# Nanobody replacements against a Clostridia excisionase

Target, excisionase from Clostridia (possibly a single domain): MSYETVPGKETDPSRDQKYESPLMTFEEFLAYLKIGRTKGRELTRNPNYRFVVRIGRKVMVHKELLDDYLKKAAKYGLDI

Starting nanobody, numbered sequentially along its chain: QVQLQESGGGLVQAGGSLRLSCAASGSDISKYDTTWYRQAPGKQREWVATMDENGSLFYASSVEGRFTLSRDNAKNTVYLQMNSLKPEDTAVYYCNLENSKGNYWGQGTQVTVSS

Structure prediction before any mutation:
Amino acid sequence: MSYETVPGKETDPSRDQKYESPLMTFEEFLAYLKIGRTKGRELTRNPNYRFVVRIGRKVMVHKELLDDYLKKAAKYGLDI
Amino acid sequence: QVQLQESGGGLVQAGGSLRLSCAASGSDISKYDTTWYRQAPGKQREWVATMDENGSLFYASSVEGRFTLSRDNAKNTVYLQMNSLKPEDTAVYYCNLENSKGNYWGQGTQVTVSS
């Protein structure tokens, strides 16, 4: 069965999966939320939150877990 | 079928402590957001605290610092430790399990805080 490409209808799923990281660096996280370093450190140091991944000495943020957290914060009307 | 049993309610004096339990059967409690709500007579049901399926903890501002969620996976149970209780914490407390596929409620446990 030959692969058929239709403009605007399909993307190459192996390319999307191969090159996307589920993790953001701390700087990417700050840019993603549009917050300063002080607030970012507060969020990544809070033991209640489970979107932080530590790789060696690096503090990384798992994008899907962060997005899930943000949905819950909005659902319950939280000030973070 | 998922079933929930709340327990640990009772009468306590202001400043006291209680620990509520939400024991689940029929499914793994860690697959759900586990939420405590409370409802006092004549008032709307109020969100209290949630442990989400990833283990993140969320507290209403009225209870933050006084109430603590925890989970025991071996007992399939989520706990709400309630410290520094106040008369305004008096309510029926309900446990809720929710995910994309289901939404389940217990029957509630009464908490009464006397002055």
């Amino acid at each position: 069965m030959s692969y058929e490409t239709v403009p605007g209808k399909e993307t190459d799923p192996s390319r999307d999966q191969k090159y996307e990281s589920p993790l953001m660096t701390f700087e990417e996280f700050l840019a993603y939320l549009k917050i300063g370093r002080t607030k970012g450190r507060e969020l990544t140091r809070n033991p209640n939150y489970r979107f932080v991944v530590r790789i060696g000495r690096k503090v990384m943020v798992h994008k899907e877990l962060l997005d899930d957290y943000l949905k819950k914060a909005a659902k319950y009307g939280l000030d973070i | 079928q998922v079933q929930l049993q709340e327990s640990g309610g009772g009468l306590v004096q202001a400043g006291g402590s209680l620990r509520l339990s939400c024991a689940a059967s029929g499914s793994d409690i860690s697959k759900y957001d586990t939420t405590w709500y409370r409802q006092a007579p004549g008032k709307q049901r109020e969100w209290v605290a949630t442990m989400d399926e990833n283990g993140s903890l969320f507290y209403a501002s009225s209870v933050e610092g006084r109430f603590t969620l925890s989970r025991d996976n071996a007992k399939n149970t989520v706990y709400l430790q309630m410290n520094s209780l106040k008369p305004e914490d008096t309510a029926v407390y309900y446990c809720n399990l929710e995910n994309s596929k289901g939404n389940y409620w217990g029957q509630g446990t009464q908490v009464t805080v006397s002055s």

All structures and binding effects were computed, not measured, and may be mistaken.

## Variant 1: N54D and F58V

With N54D and F58V in the binder's CDR2, computed binding went down. N54 had rested against target L65, and F58 against target Y69, K72 and L78. The variant could not be placed reliably, so neither the added charge nor the shorter side chain could be singled out. The starting design remained the template.

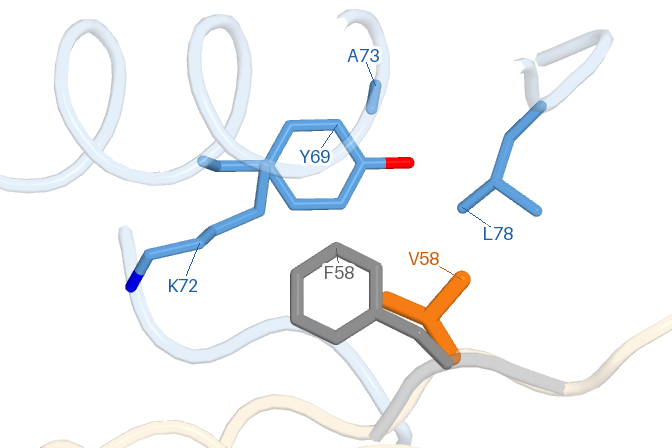
F58V laid onto the template's pose, with the old side chain gray, the new one orange, and target Y69, K72, A73 and L78 blue. Here and below, any dashes link polar atoms that lie close in one sampled model; the text follows the consensus of the predictions, so the two can differ.

## Variant 2: D33Q

The CDR1 replacement D33Q was predicted to bind worse. D33 had formed a salt bridge with target K72, which neutral glutamine cannot reproduce. The new contacts were uncertain, but losing that charge pair was a likely cause.

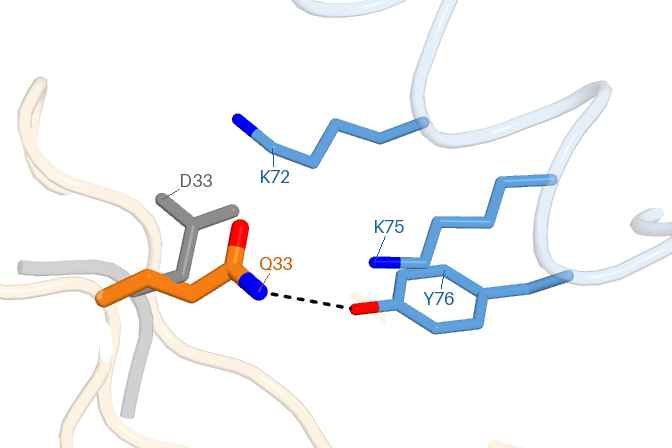
D33Q beside target K72, K75 and Y76.

## Variant 3: G55T and E98G

Combining G55T with E98G lowered computed binding and left the complex ill-defined. G55 had only grazed target N48 and R50, whereas E98 in CDR3 had formed a salt bridge with target K75. Removing the acid or stiffening CDR2 could have been responsible.

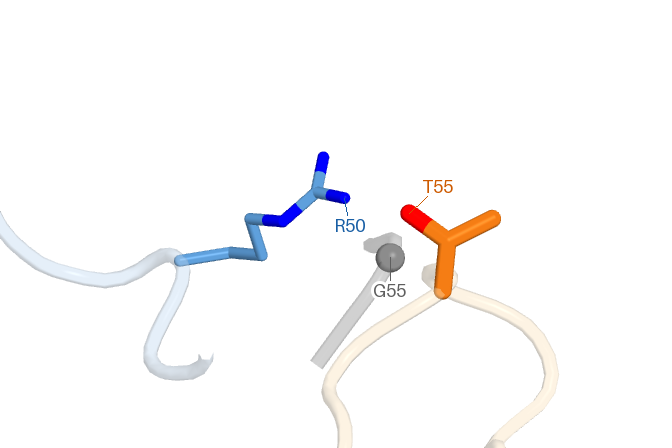
G55T near target R50.

## Variant 4: T35Y and F58R

The variant carrying T35Y and F58R was predicted to bind worse. T35 had made marginal contact with target Y76, and F58 had lain against target Y69, K72 and L78. No dependable arrangement emerged. Tyrosine may have crowded the interface, or arginine may have been unwelcome beside the target's lysine.

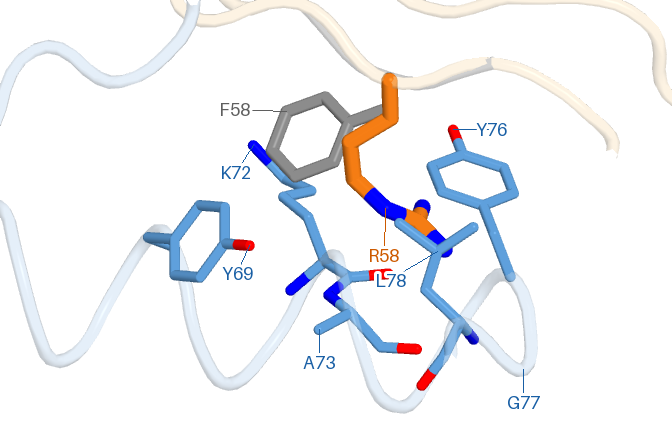
F58R overlaid on the template's pose, among target Y69, K72, A73, Y76 and L78.

## Variant 5: D33N and E98R

Computed binding fell with D33N and E98R. The acids that had paired with target K72 and K75 became neutral and positive, respectively. Poorer charge matching was a plausible explanation, although the variant's position on the target was unclear.

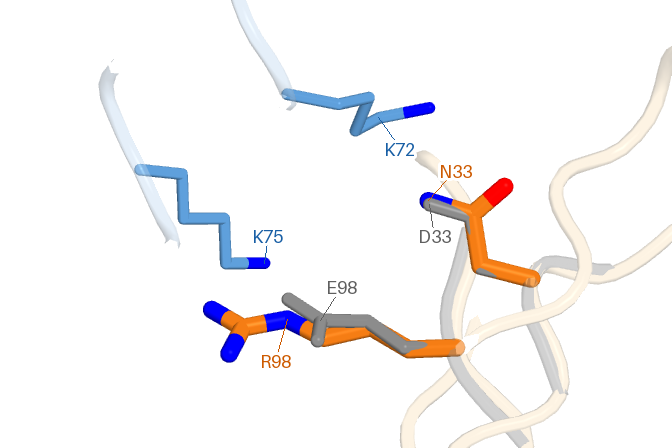
E98R and D33N superimposed on the template's pose, with target K72 and K75.

## Variant 6: F58L and Y59K

F58L with Y59K left computed binding about the same. Leucine kept the contacts with target Y69, K72 and L78 and added A73, while binder position 59 still only brushed target N48 and L78. Binder S56 gained packing against target R50 and Y69, but binder T50 lost its hydrogen bond to target Y76, and binder D52 its salt bridge to target K72. Gains and losses may have cancelled, and the template was unchanged.

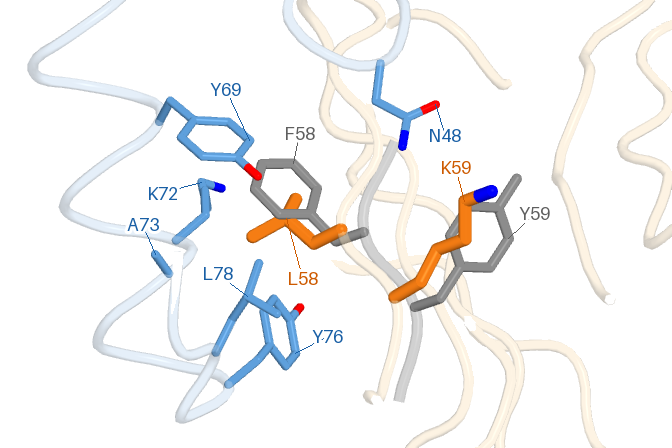
F58L and Y59K with target N48, Y69, K72, A73, Y76 and L78.

## Variant 7: S56G and E98Q

S56G and E98Q together reduced computed binding. Glycine removed the hydroxyl that had bonded to the backbone of target R50, and glutamine removed the charge facing target K75. Either loss could have mattered, and the model was too uncertain to show new contacts.

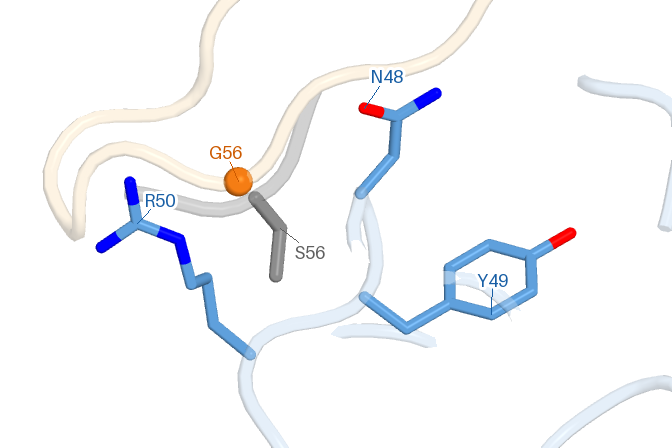
S56G alongside target N48, Y49 and R50.

## Variant 8: T50Q and S56E

The prediction for T50Q with S56E was worse binding. Binder T50 had packed against and hydrogen-bonded to target Y76, while binder S56 had bonded to the target's R50 backbone. The longer side chains may not have fitted, though no trustworthy structure showed this.

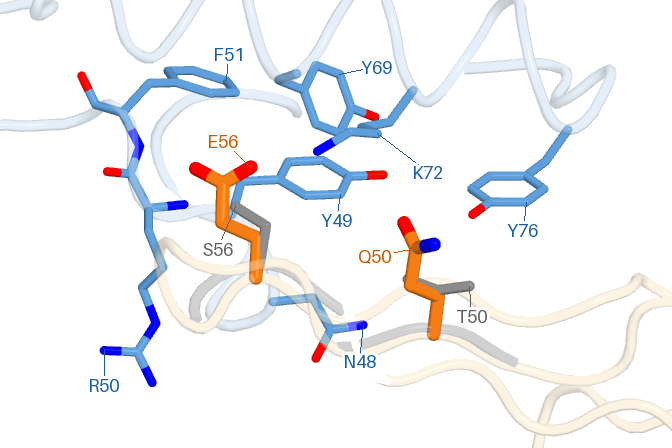
S56E and T50Q laid onto the template's pose, near target N48, R50, Y69, K72 and Y76.

## Variant 9: D52T and L57F

After D52T and L57F, computed binding went down. D52 had paired with target K72, and L57 had met target N48 through packing and a hydrogen bond between backbones. Phenylalanine might have disturbed that fit, but with the variant's placement in doubt, the cause stayed open.

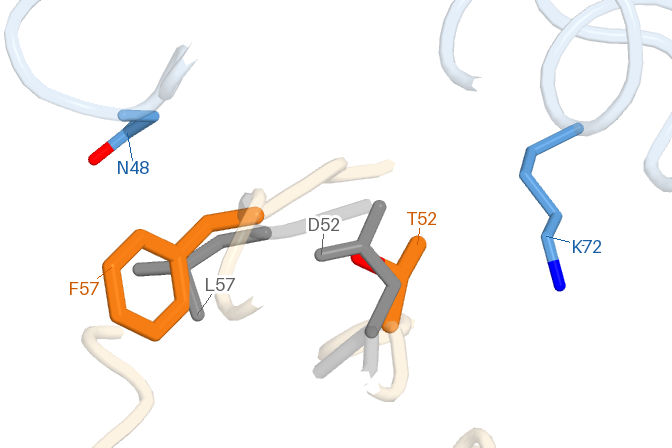
L57F and D52T with target N48 and K72.

## Variant 10: S56T and E98P

S56T plus E98P was predicted to bind worse. Threonine added a branch where serine had bonded to the backbone of target R50. Proline removed the acid paired with target K75 and may have distorted CDR3. The new interface was unresolved, and the starting design was still the template.

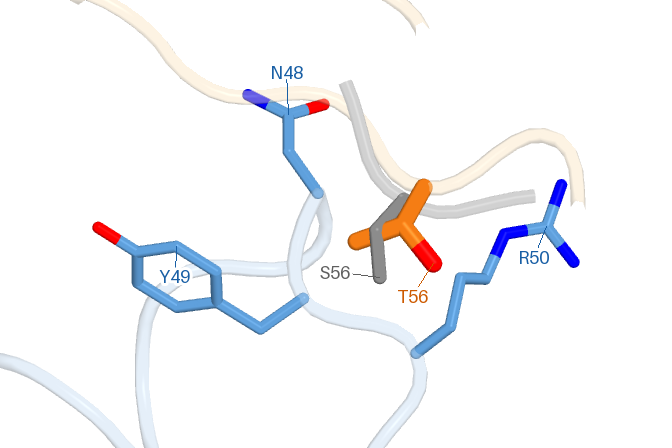
S56T next to target N48, Y49 and R50.

## Variant 11: D52G

D52G alone raised computed binding. The salt bridge to target K72 gave way to a faint contact. Binder S56 traded its hydrogen bond to target R50 for packing, and binder N54 left target L65. These changes did not explain the gain, although glycine may have let CDR2 relax. This variant became the template.

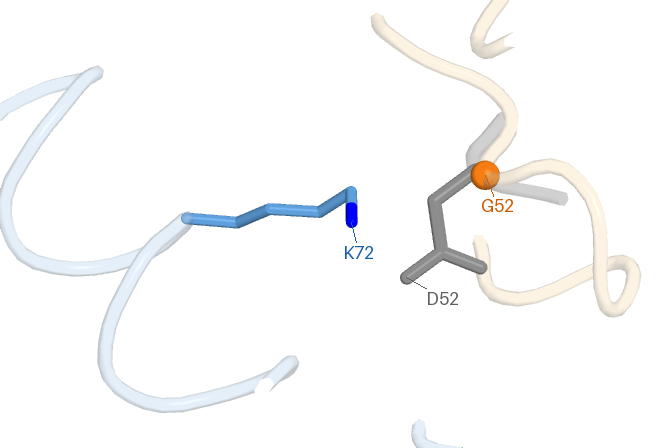
D52G beside target K72.

## Variant 12: S56N and E98D

On the new template, S56N with E98D sent computed binding down. S56 had rested on target R50, and E98 had paired with target K75. Both replacements kept similar chemistry, and no reliable complex was available to explain the drop. The pair was not retained.

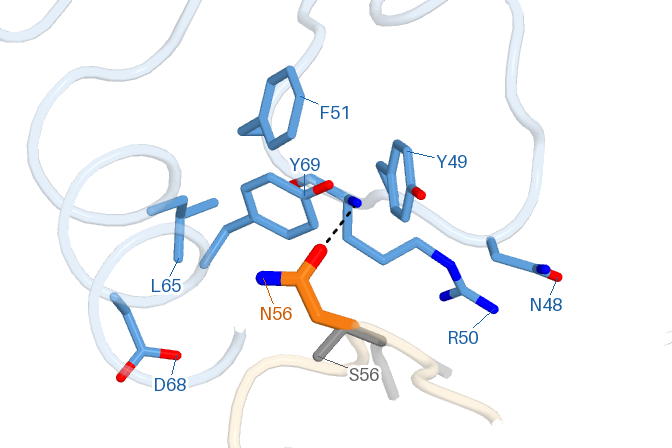
S56N among target N48, R50, L65, D68 and Y69.

## Variant 13: S56N and F58L

Paired with F58L, S56N gave a variant predicted to bind far better. Where serine had leaned on target R50, asparagine hydrogen-bonded to target D68 and the L65 backbone and lay against Y69. Leucine added target A73 to the Y69, K72 and L78 contacts of phenylalanine.

Nearby, binder N54 gained packing on target L65 and a hydrogen bond to D68, and the binder's G55 backbone bonded to target R50. Binder L57 lost its hold on target N48. CDR2 appeared to have resettled, perhaps because the smaller leucine made room for the amide's bonds. Neither replacement had helped in its earlier pairing, so the benefit seemed to depend on context. Both entered the template.

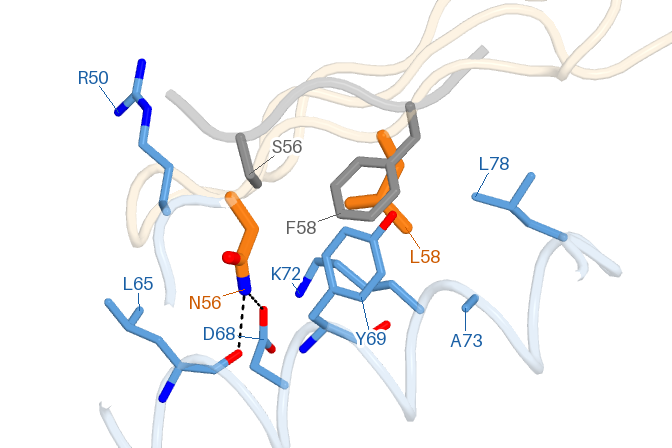
F58L and S56N with target R50, L65, D68, Y69, K72, A73 and L78.

## Variant 14: L58I

Computed binding dropped with L58I. Isoleucine touched the same target residues, Y69, K72, A73 and L78, so the contacts offered no explanation. Branching closer to the backbone may have fitted less well, and leucine stayed.

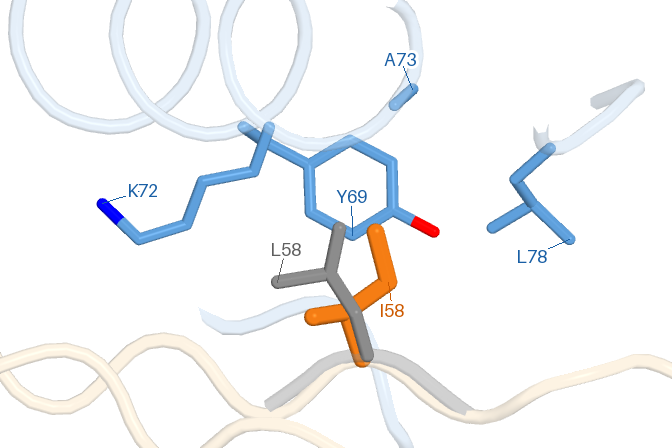
L58I against target Y69, K72, A73 and L78.

## Variant 15: G52D and E98D

With G52D and E98D, computed binding went up. The restored D52 packed against target K72, which glycine had scarcely reached, and the shorter D98 kept the salt bridge to target K75. Binder D33 gained packing on target K72, a salt bridge to K75 and a hydrogen bond to Y76.

Hydrogen bonds from binder T35 to target Y76 and from binder G55 to target R50 disappeared, as did binder N54's contact with target L65. A closer fit of acids around the lysines may have outweighed those losses. Earlier variants had not favored either aspartate, so neither could take sole credit. Both were carried forward.

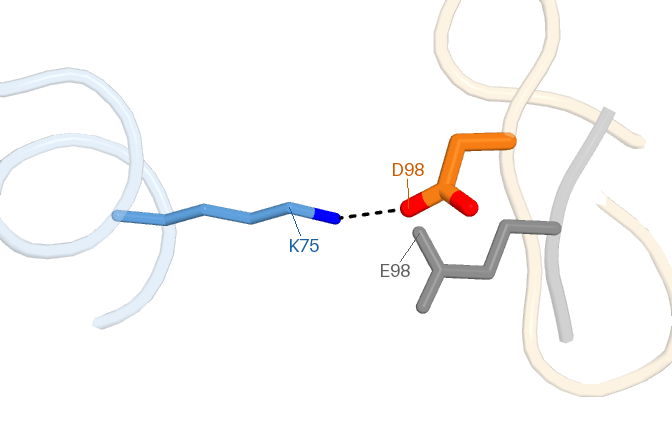
E98D facing target K75.

## Variant 16: E53N

E53N made no appreciable difference to computed binding. A salt bridge with target K72 became a hydrogen bond, suggesting that a neutral polar group sufficed with other acids nearby. The template kept E53.

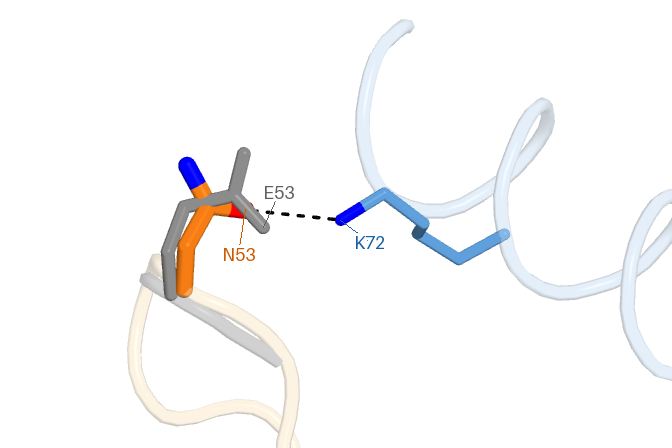
E53N near target K72.

## Variant 17: N56S

The reversion N56S was predicted to bind far worse. In this template, N56 packed against target R50 and hydrogen-bonded to its backbone, whereas serine only skimmed target N48 and R50. Binder D33 also lost its salt bridge to target K75 and its packing on Y76, and binder D52 no longer pressed against target K72. Asparagine therefore seemed to support the wider interface, and it was kept.

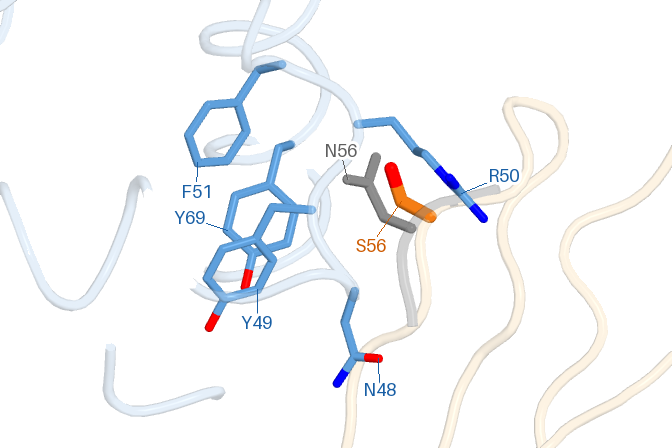
N56S with target N48, Y49, R50, F51 and Y69.

## Variant 18: D33G and L58Y

D33G with L58Y brought computed binding sharply down. D33 had engaged target K72, K75 and Y76, and L58 had sat against target K72 and L78. The variant had no well-defined binding position. Losing the central acid, adding a bulky ring, or both could have been responsible, and the template stood.

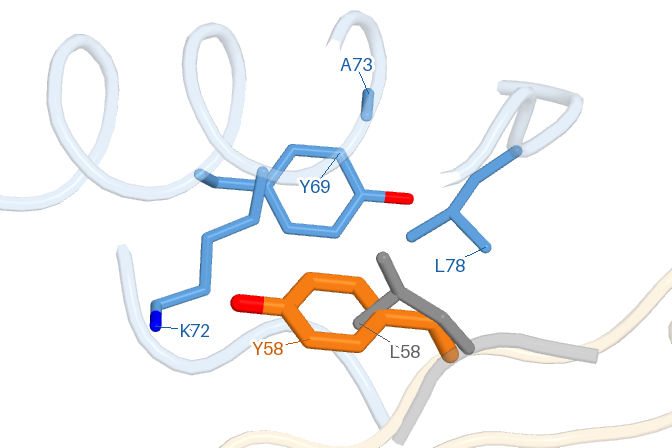
L58Y beside target Y69, K72, A73 and L78.

## The final design and what the predictions favored

Variant 15 was the best overall and was predicted to bind far better than the start. It carried S56N, F58L and E98D, with position 52 back at aspartate, and its interface was modelled confidently.

Final sequence: QVQLQESGGGLVQAGGSLRLSCAASGSDISKYDTTWYRQAPGKQREWVATMDENGNLLYASSVEGRFTLSRDNAKNTVYLQMNSLKPEDTAVYYCNLDNSKGNYWGQGTQVTVSS

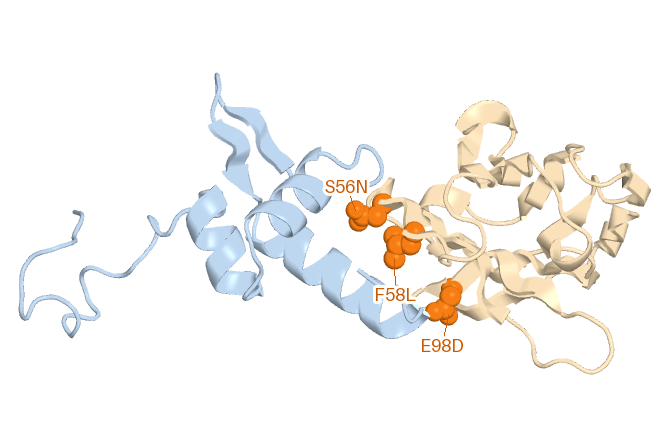
The whole final complex, with the target pale blue, the binder pale orange and side chains that differ from the start as orange spheres.

The predictions favored acids facing the target's helical K72 and K75, chiefly binder D33 and a carboxylate at binder position 98. Charge seemed less essential at binder positions 52 and 53, which accepted glycine and asparagine, respectively. Binder T35, W47 and T50 covered target Y76, while binder W47 and L58 covered target L78.

In CDR2, the favored combination was asparagine at 56, whose amide reached the target backbone, with hydrophobic leucine at 58. Binder N54 added a hydrogen bond to target D68, and binder L57 paired its backbone with that of target N48.

Single replacements argued against D33Q, L58I and a return to serine at 56. Removing the acid at 98, or placing valine, arginine or tyrosine at 58, also accompanied worse predicted binding, though always alongside another replacement.